# Side-chain swaps in an antibody Fv against a Photobacterium DUF2787 protein

The starting design is an antibody Fv modelled against a DUF2787 domain-containing protein from Photobacterium, where it sits across helices, a loop and the adjoining strand.

Target: MIEQHYGELQLPLALHRHLEKLLSCYTIPVQATRLVINYRALDYYQTKQGLHPVEIQLKKNGNQWLVVFIASFSFINTHHKSVDVELYFHLINHWCYQPDAGGRCDLLHPAVIDLFHTWVAAFLRHIQYQQFDDISLTILR

Starting design: VH: QVQLVQSGAEVKKPGASVKVSCKAFGYTFTDHRMHWVRQAPGQGLEWVGWIKPSSGFTNYAQKFQGRVTMTRDTSISTAYMELSRLRSDDTAVYYCARSLQGSMIIGIWGQGTMVTVSS VL: DIQMTQSPSSVSASVGDRVTIACRASESVTMNVNWYQQRPGKAPQLLIYAAENLESGVPSRFSGSGSGTDFTLTINSLQPEDFATYYCQQFGKGIITFGGGTKLEIK

Modelled complex:
């Protein structure tokens, strides 16, 4: 079971359902305490164009999983050899990071909550239309 | 109306190469991946690979690595698949097929091109 | 590559019957399975994407279900035009794999 409530913040219902279904697709060892889910489009890393990769990290808390963060990554420009954080939502500690918009901000601010919901809706649409061609779960511990 | 029109049937000898064309109509050619899928007589579907027409980036099934080359000419909205060192078991209908908008869902198929490899 | 095992390889059924076709992936593909119909002498046509979503124009007698490794296509109240071969397809790590196909013959 994945926690839906993070103080004043609630995971959007559709995202919560997606994550519950996704975890049910894997055999996760009882001793696992940290998971990473990566969503990738194969050609983005070669062409530096198209759908940006996403990472969601979860940690175990008792019999539940907590979403720690949800982040997207991009190449700053075509000359960079690796992706950097583009947008970062920390659910447990209620902060958001946008390097292009002055860095850290309060995730509970109404404008940032609106950004989070809009971003999640777009992310779920990309999943629905199979625009990520590599979705993987990794056990970190 | 979205349509994919493929080149005509080919008869080849073992060891030769074949190049099949696929001309796209009714949509912006560079907005969608183009897949190639083959079907040997009486057999199932086998994915060969895809090309992203905007960049020319390709991804091939491991079975075809080193023998297949996919290209495109964006000025005439045409994709190509070339298969070299042909064997009799390469005898198949070869389909081009367009993805739905930026996805891995194959939605629109060409009519198919029969390639026969015989001595 | 991820293998897709499709069963049965053929099935005979009567008009009005309910038919279920199964696919099993060799490892989890989450919800990333599509289903295609191929009528004799024709190119395949998309029926279902992301395991359970009907493509536009597909009759509601078709439904898909499953996640992880086990997927099914169900045809409720089989019609004469449903005589065809059906394929499941997965994608993972940028690679597409089709199941072996299920030929549906009407008695």
């Amino acid at each position: 079971m994945i926690e839906q409530h993070y103080g004043e913040l609630q995971l959007p219902l559709a995202l919560h359902r997606h994550l519950e279904k996704l975890l049910s697709c894997y055999t996760i060892p009882v001793q696992a305490t940290r998971l990473v889910i990566n969503y990738r489009a194969l050609d983005y890393y070669q062409t530096k164009q198209g759908l940006h990769p996403v990472e969601i990290q979860l940690k175990k808390n008792g019999n539940q999983w907590l979403v720690v963060f949800i982040a997207s990554f991009s190449f700053i420009n075509t000359h960079h050899k690796s992706v950097d954080v583009e947008l970062y939502f920390h659910l447990i500690n209620h902060w958001c990071y946008q390097p292009d918009a002055g860095g850290r901000c309060d995730l509970l601010h109404p404008a940032v909550i609106d950004l989070f919901h809009t971003w999640v809706a777009a992310f779920l649409r990309h999943i629905q239309y199979q625009q990520f061609d590599d979705i993987s779960l990794t056990i970190l511990r | 109306q979205v349509q994919l029109v493929q080149s005509g049937a080919e008869v080849k000898k073992p060891g030769a190469s074949v190049k099949v064309s696929c001309k796209a109509f009714g949509y912006t050619f560079t907005d969608h991946r183009m897949h190639w899928v083959r079907q040997a007589p009486g057999q199932g579907l086998e994915w060969v690979g895809w090309i992203k027409p905007s960049s020319g980036f390709t991804n091939y099934a491991q079975k075809f690595q080193g023998r297949v080359t996919m290209t495109r000419d964006t000025s005439i909205s045409t994709a190509y698949m070339e298969l070299s060192r042909l064997r009799s078991d390469d005898t198949a209908v070869y389909y081009c097929a367009r993805s739905l908008q930026g996805s891995m869902i194959i939605g629109i198929w060409g009519q198919g091109t029969m390639v026969t490899v015989s001595s | 590559d991820i293998q897709m095992t499709q069963s049965p390889s053929s099935v005979s059924a009567s008009v009005g019957d309910r038919v279920t076709i199964a696919c099993r992936a060799s490892e989890s593909v989450t919800m990333n399975v599509n289903w295609y119909q191929q009528r004799p002498g024709k190119a395949p046509q998309l029926l279902i994407y992301a395991a359970e979503n009907l493509e536009s124009g597909v009759p509601s007698r078709f439904s898909g279900s499953g996640s992880g490794t086990d997927f099914t296509l169900t045809i409720n109240s089989l019609q004469p035009e449903d005589f065809a071969t059906y394929y499941c397809q997965q994608f993972g790590k940028g690679i597409i794999t089709f199941g072996g196909g299920t030929k549906l013959e009407i008695k």

All structures and effects here come from comparing computed predictions, with nothing measured. Numbering is sequential along each chain; binder residues are marked VH or VL, and unmarked residues are the target's.

CDR-H3 and CDR-L3 meet the stretch from Tyr129 to Asp133. On one flank, VH Arg33 and VH Lys52 form salt bridges with Asp43; on the other, CDR-L1 lies against the helix bearing Lys21. Each step alters the incumbent, the best design so far.

## 1. VH Asn59Phe/Gly102Gln

What do larger side chains do at VH Asn59, which rests on Leu42, and VH Gly102, which grazes Gln131?

Predicted affinity decreases, and the starting design stays. No reliable pose emerges, so neither swap can be singled out.

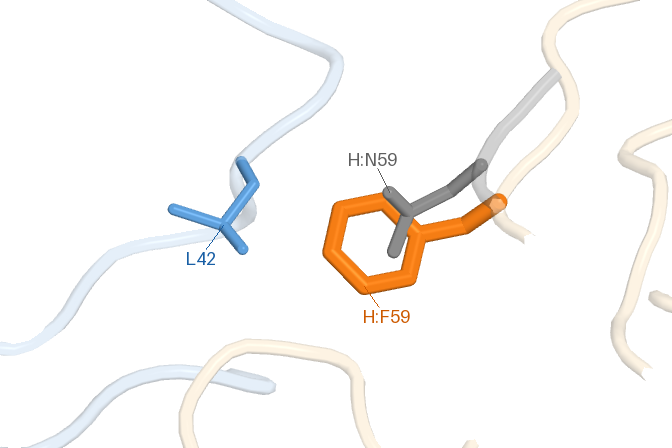
VH Asn59Phe beside Leu42, with the old side chain gray, the new one orange and the target blue. These views use one predicted model apiece and draw its polar contacts as dashes; a bond that most other predictions lack is treated as absent in the text.

## 2. VH Ile105Leu/VL Ser28Arg

VH Ile105 lies against Tyr129 and Gln130, while VL Ser28 hydrogen-bonds to the Cys25 backbone. What if both change?

The pair is computed to be strongly unfavorable and is dropped. The pose is uncertain, though altered branching or the loss of a compact hydrogen-bonding group could contribute.

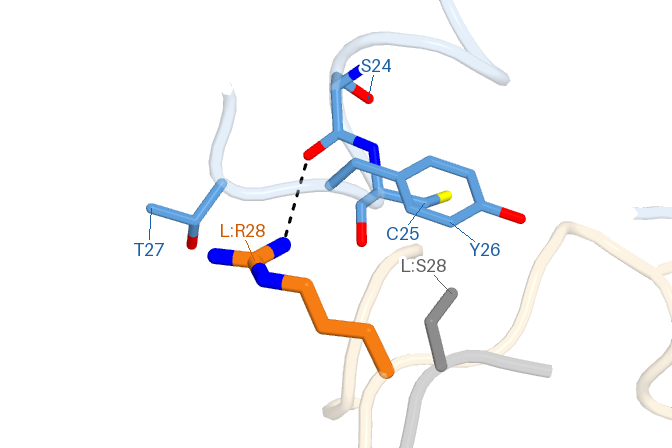
VL Ser28Arg near Ser24, Cys25, Tyr26 and Thr27.

## 3. VH Ile105Val

How does valine compare with VH Ile105 against Tyr129 and Gln130?

Predicted affinity is lower, so isoleucine stays. The new contacts are unresolved, but valine keeps the branching while losing a carbon, suggesting that reach matters.

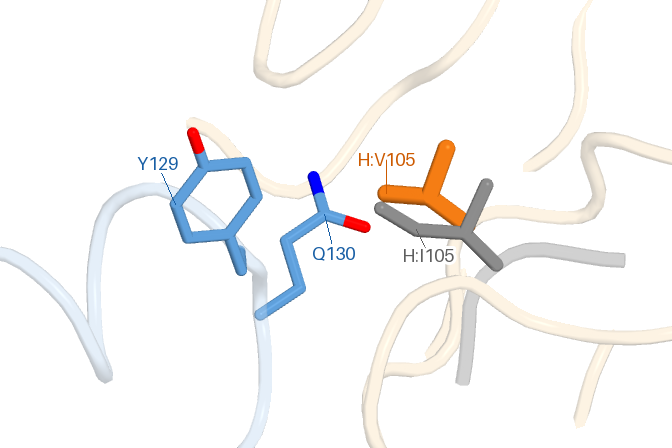
VH Ile105Val beside Tyr129 and Gln130.

## 4. VL Asn32Phe/Phe91Leu

VL Asn32 brushes Gln130 and Ile135, and VL Phe91 presses on Gln130 and Asp133. What if the first gains a ring and the second loses one?

The combination is computed to be unfavorable, and the incumbent stands. There is no dependable pose, and this step alone cannot separate the swaps.

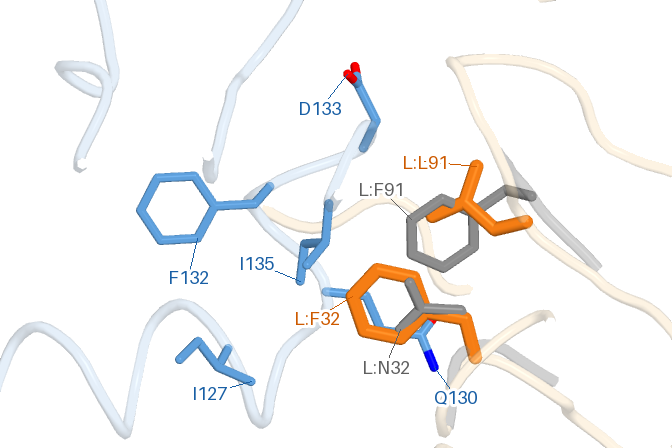
VL Asn32Phe/Phe91Leu among Ile127, Gln130, Phe132, Asp133 and Ile135.

## 5. VL Tyr49Lys

The framework residue VL Tyr49 leans on Tyr129. How does lysine fare there?

With lysine, predicted affinity decreases, so tyrosine is retained. The complex is not confidently placed, but a flexible, charged chain is plausibly a poor substitute for contact between aromatic residues.

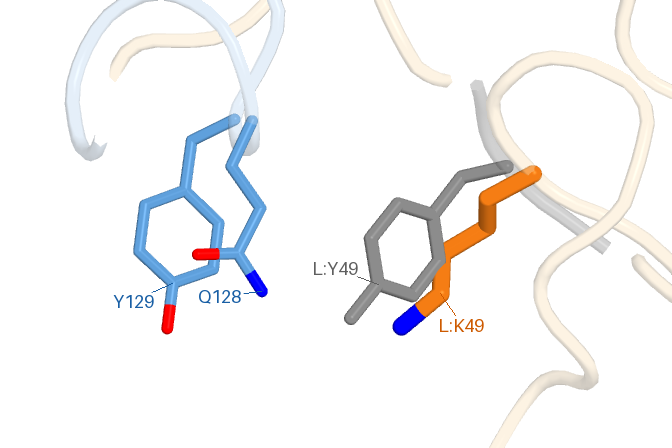
VL Tyr49Lys near Gln128 and Tyr129.

## 6. VL Asn34His

What happens when histidine replaces VL Asn34, a hydrogen-bond partner of Gln130?

Predicted affinity is much lower, and the swap is discarded. No trustworthy structure shows why; the larger ring may fail to reproduce the amide's bonding geometry.

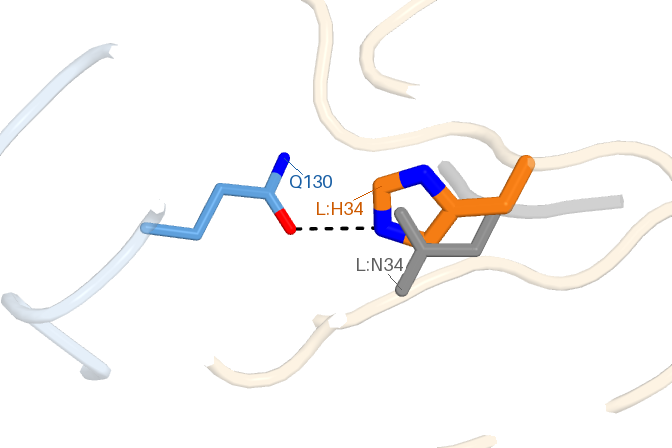
VL Asn34His beside Gln130.

## 7. VL Thr30Asp

VL Thr30 nestles against Leu22, Cys25 and Tyr26. What does a negative charge do here?

Aspartate is computed to be highly unfavorable, leaving the starting design in place. Its contacts are uncertain, but burying a carboxylate against this largely nonpolar patch would probably be costly.

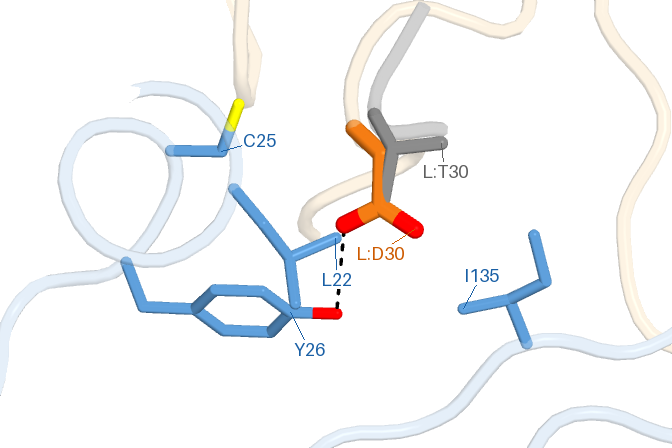
VL Thr30Asp among Leu22, Cys25, Tyr26 and Ile135.

## 8. VL Phe91Leu

What if leucine replaces VL Phe91, against Gln130 and Asp133, with no accompanying swap?

Predicted affinity increases greatly, making this the incumbent. Leucine keeps both partners, while VL Asn32 settles onto Gln130 and VL Thr30 reaches Ile135. The VH Arg33 salt bridge to Asp133 disappears, as do VH Phe57's contact with Asp43 and VH Gln101's backbone hydrogen bond to Gln131.

The smaller hydrophobic residue may let VL seat more closely. The comparison also implicates VL Asn32Phe in the result of step 4.

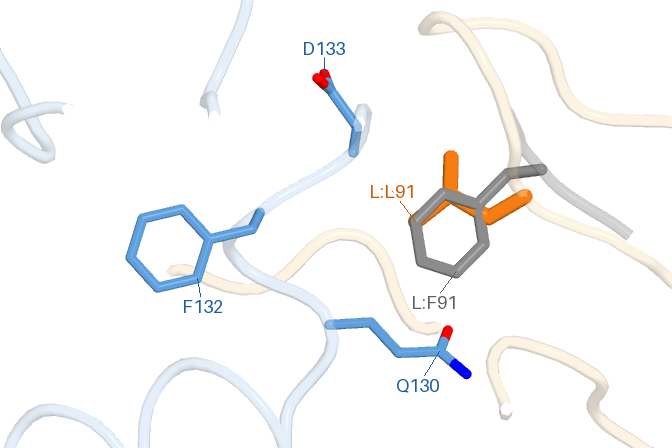
VL Phe91Leu beside Gln130, Phe132 and Asp133.

## 9. VL Asn32Val

With VL Asn32 now resting on Gln130, how does nonpolar valine compare?

Predicted affinity decreases sharply, so asparagine stays. Valine only skims Gln130. VH Phe57 trades Thr47 for Asp43, and VH Met104 gains contacts with Gln130 and Asp133. A polar amide likely suits the neighboring glutamine better than a branched hydrocarbon does.

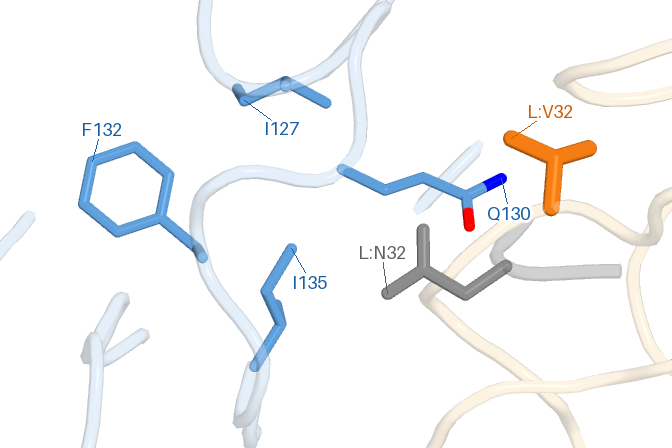
VL Asn32Val near Ile127, Gln130, Phe132 and Ile135.

## 10. VL Asn32Gln/Gly94Asn

VL Asn32 contacts Gln130, and VL Gly94 shares a backbone-to-backbone hydrogen bond with Asp133. What follows from enlarging both?

Together they are computed to be very unfavorable, and neither is kept. The glutamine bonds to the Phe132 backbone instead, while VL Ala50 meets Gln130. The new asparagine lies against Leu42 and Asp133 without the backbone bond. Either displaced interaction could account for the result.

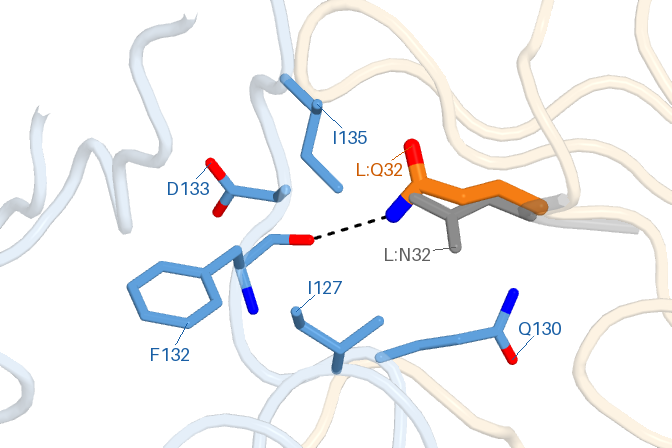
VL Asn32Gln among Ile127, Gln130, Phe132, Asp133 and Ile135.

## 11. VL Gly92Asn

VL Gly92 makes only glancing contact with Asp133. What does adding a side chain do?

Predicted affinity is higher, and the swap joins the incumbent. Asparagine lightly brushes Asp133, Asp134 and Ile135. Elsewhere, VH Phe57 regains Asp43, and VH Met104 gains a backbone bond with Gln130 and packing against Asp133. The faint local contacts explain little, so the benefit may be indirect.

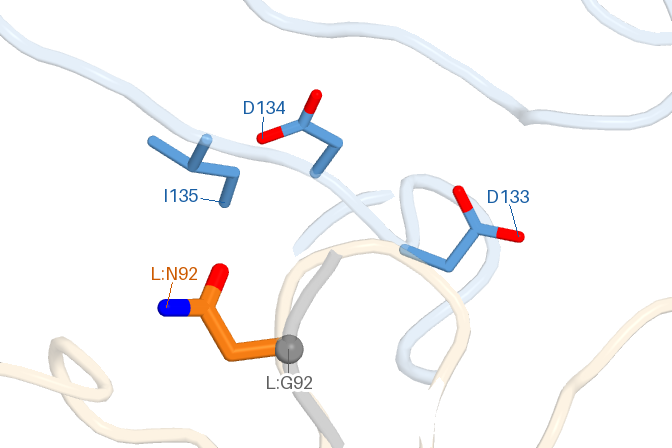
VL Gly92Asn alongside Asp133, Asp134 and Ile135.

## 12. VL Ala50Gln/Leu91Arg

VL Ala50 just reaches Gln128 and Gln130, while VL Leu91 sits against Gln130 and Asp133. How do longer, polar residues fare?

For this pair, predicted affinity is far lower, and the incumbent holds. No credible pose results. Crowding around Gln130 might outweigh any attraction between arginine and Asp133, though neither swap is isolated.

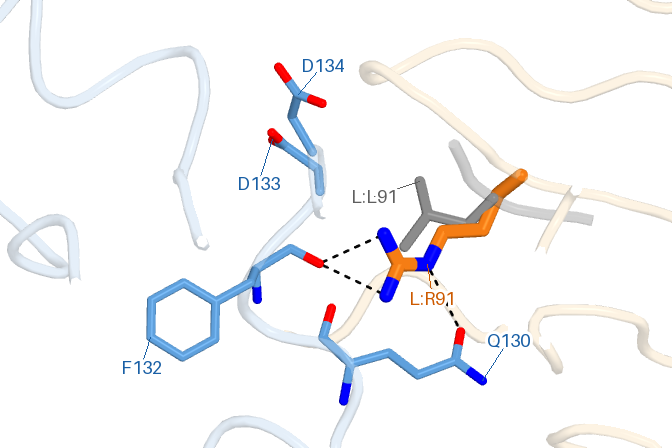
VL Leu91Arg near Gln130, Phe132, Asp133 and Asp134.

## 13. VL Asn34Met

What does methionine do in place of VL Asn34, which hydrogen-bonds to Gln130?

Predicted affinity decreases steeply, and asparagine remains. Methionine touches Gln130 without the bond. Gln130 picks up hydrogen bonds from VL Asn32 and the VL Ala50 backbone, but loses its bond with VH Met104 and its packing with VL Leu91. Taken with the histidine result, this suggests that the small amide holds Gln130 in position.

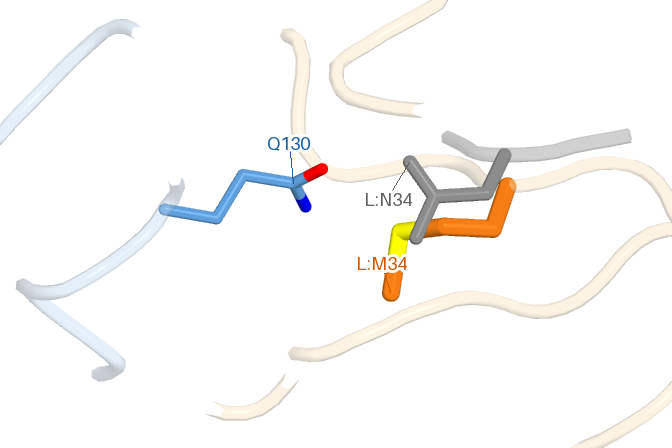
VL Asn34Met beside Gln130.

## 14. VH Phe57Pro/Met104Phe

VH Phe57 covers Leu42, Asp43, Gln46 and Thr47; VH Met104 bonds backbone-to-backbone with Gln130 and rests on Asp133. What comes of changing both?

The pair is computed to be favorable and is carried forward. Proline retains only Thr47, while the new phenylalanine keeps the backbone bond and spreads over Gln131, Phe132 and Asp133. VL Asn92 gains a hydrogen bond to the Ile135 backbone, and VH Ser103 leaves Tyr129. Broader loop coverage may outweigh the reduced helix contact, but the credit cannot be divided.

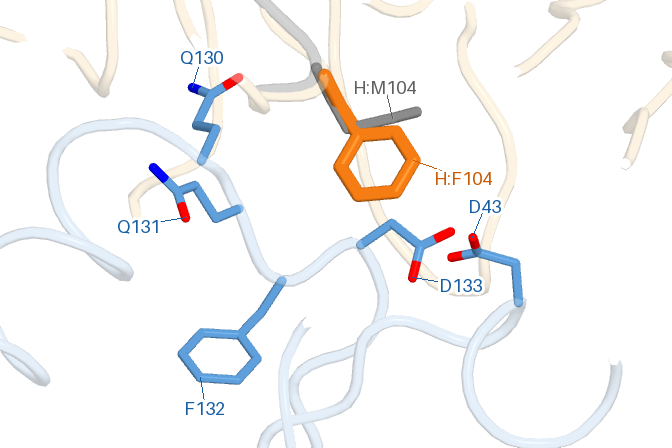
VH Met104Phe among Asp43, Gln130, Gln131, Phe132 and Asp133.

## Which design ranks highest?

The best combines VH Phe57Pro/Met104Phe with VL Phe91Leu/Gly92Asn. Its interface is confidently modelled, and its predicted affinity is much higher than the starting design's.

Final design: VH: QVQLVQSGAEVKKPGASVKVSCKAFGYTFTDHRMHWVRQAPGQGLEWVGWIKPSSGPTNYAQKFQGRVTMTRDTSISTAYMELSRLRSDDTAVYYCARSLQGSFIIGIWGQGTMVTVSS VL: DIQMTQSPSSVSASVGDRVTIACRASESVTMNVNWYQQRPGKAPQLLIYAAENLESGVPSRFSGSGSGTDFTLTINSLQPEDFATYYCQQLNKGIITFGGGTKLEIK

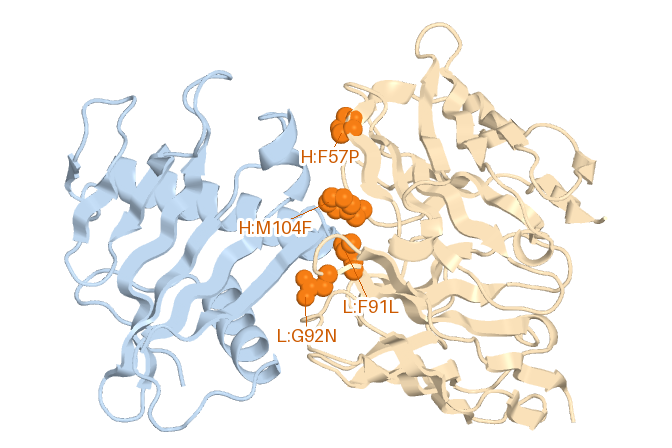
The whole final complex, with the target pale blue, the binder pale orange and side chains that differ from the start as orange spheres.

## What does this target want from a binder?

The predictions favor a close fit around Gln130: small amides at VL Asn32 and VL Asn34, and aliphatic side chains at VL Leu91 and VH Ile105. Aromatic VL Tyr49 covers neighboring Tyr129, and VH Phe104, favored together with VH Pro57, covers Gln131 through Asp133. Along the strand, VL Lys93 and VL Gly94 pair with the Asp133 backbone, while VL Asn92 bonds to that of Ile135.

On the flanks, the best model keeps VH Arg33 and VH Lys52 against Asp43, and VL Glu52 against Lys21, although no step tests these salt bridges.

The predictions disfavor aspartate at VL 30, lysine at VL 49, valine at VH 105 and the tested replacements for either asparagine beside Gln130. New contacts elsewhere do not appear to compensate for disturbing that central fit.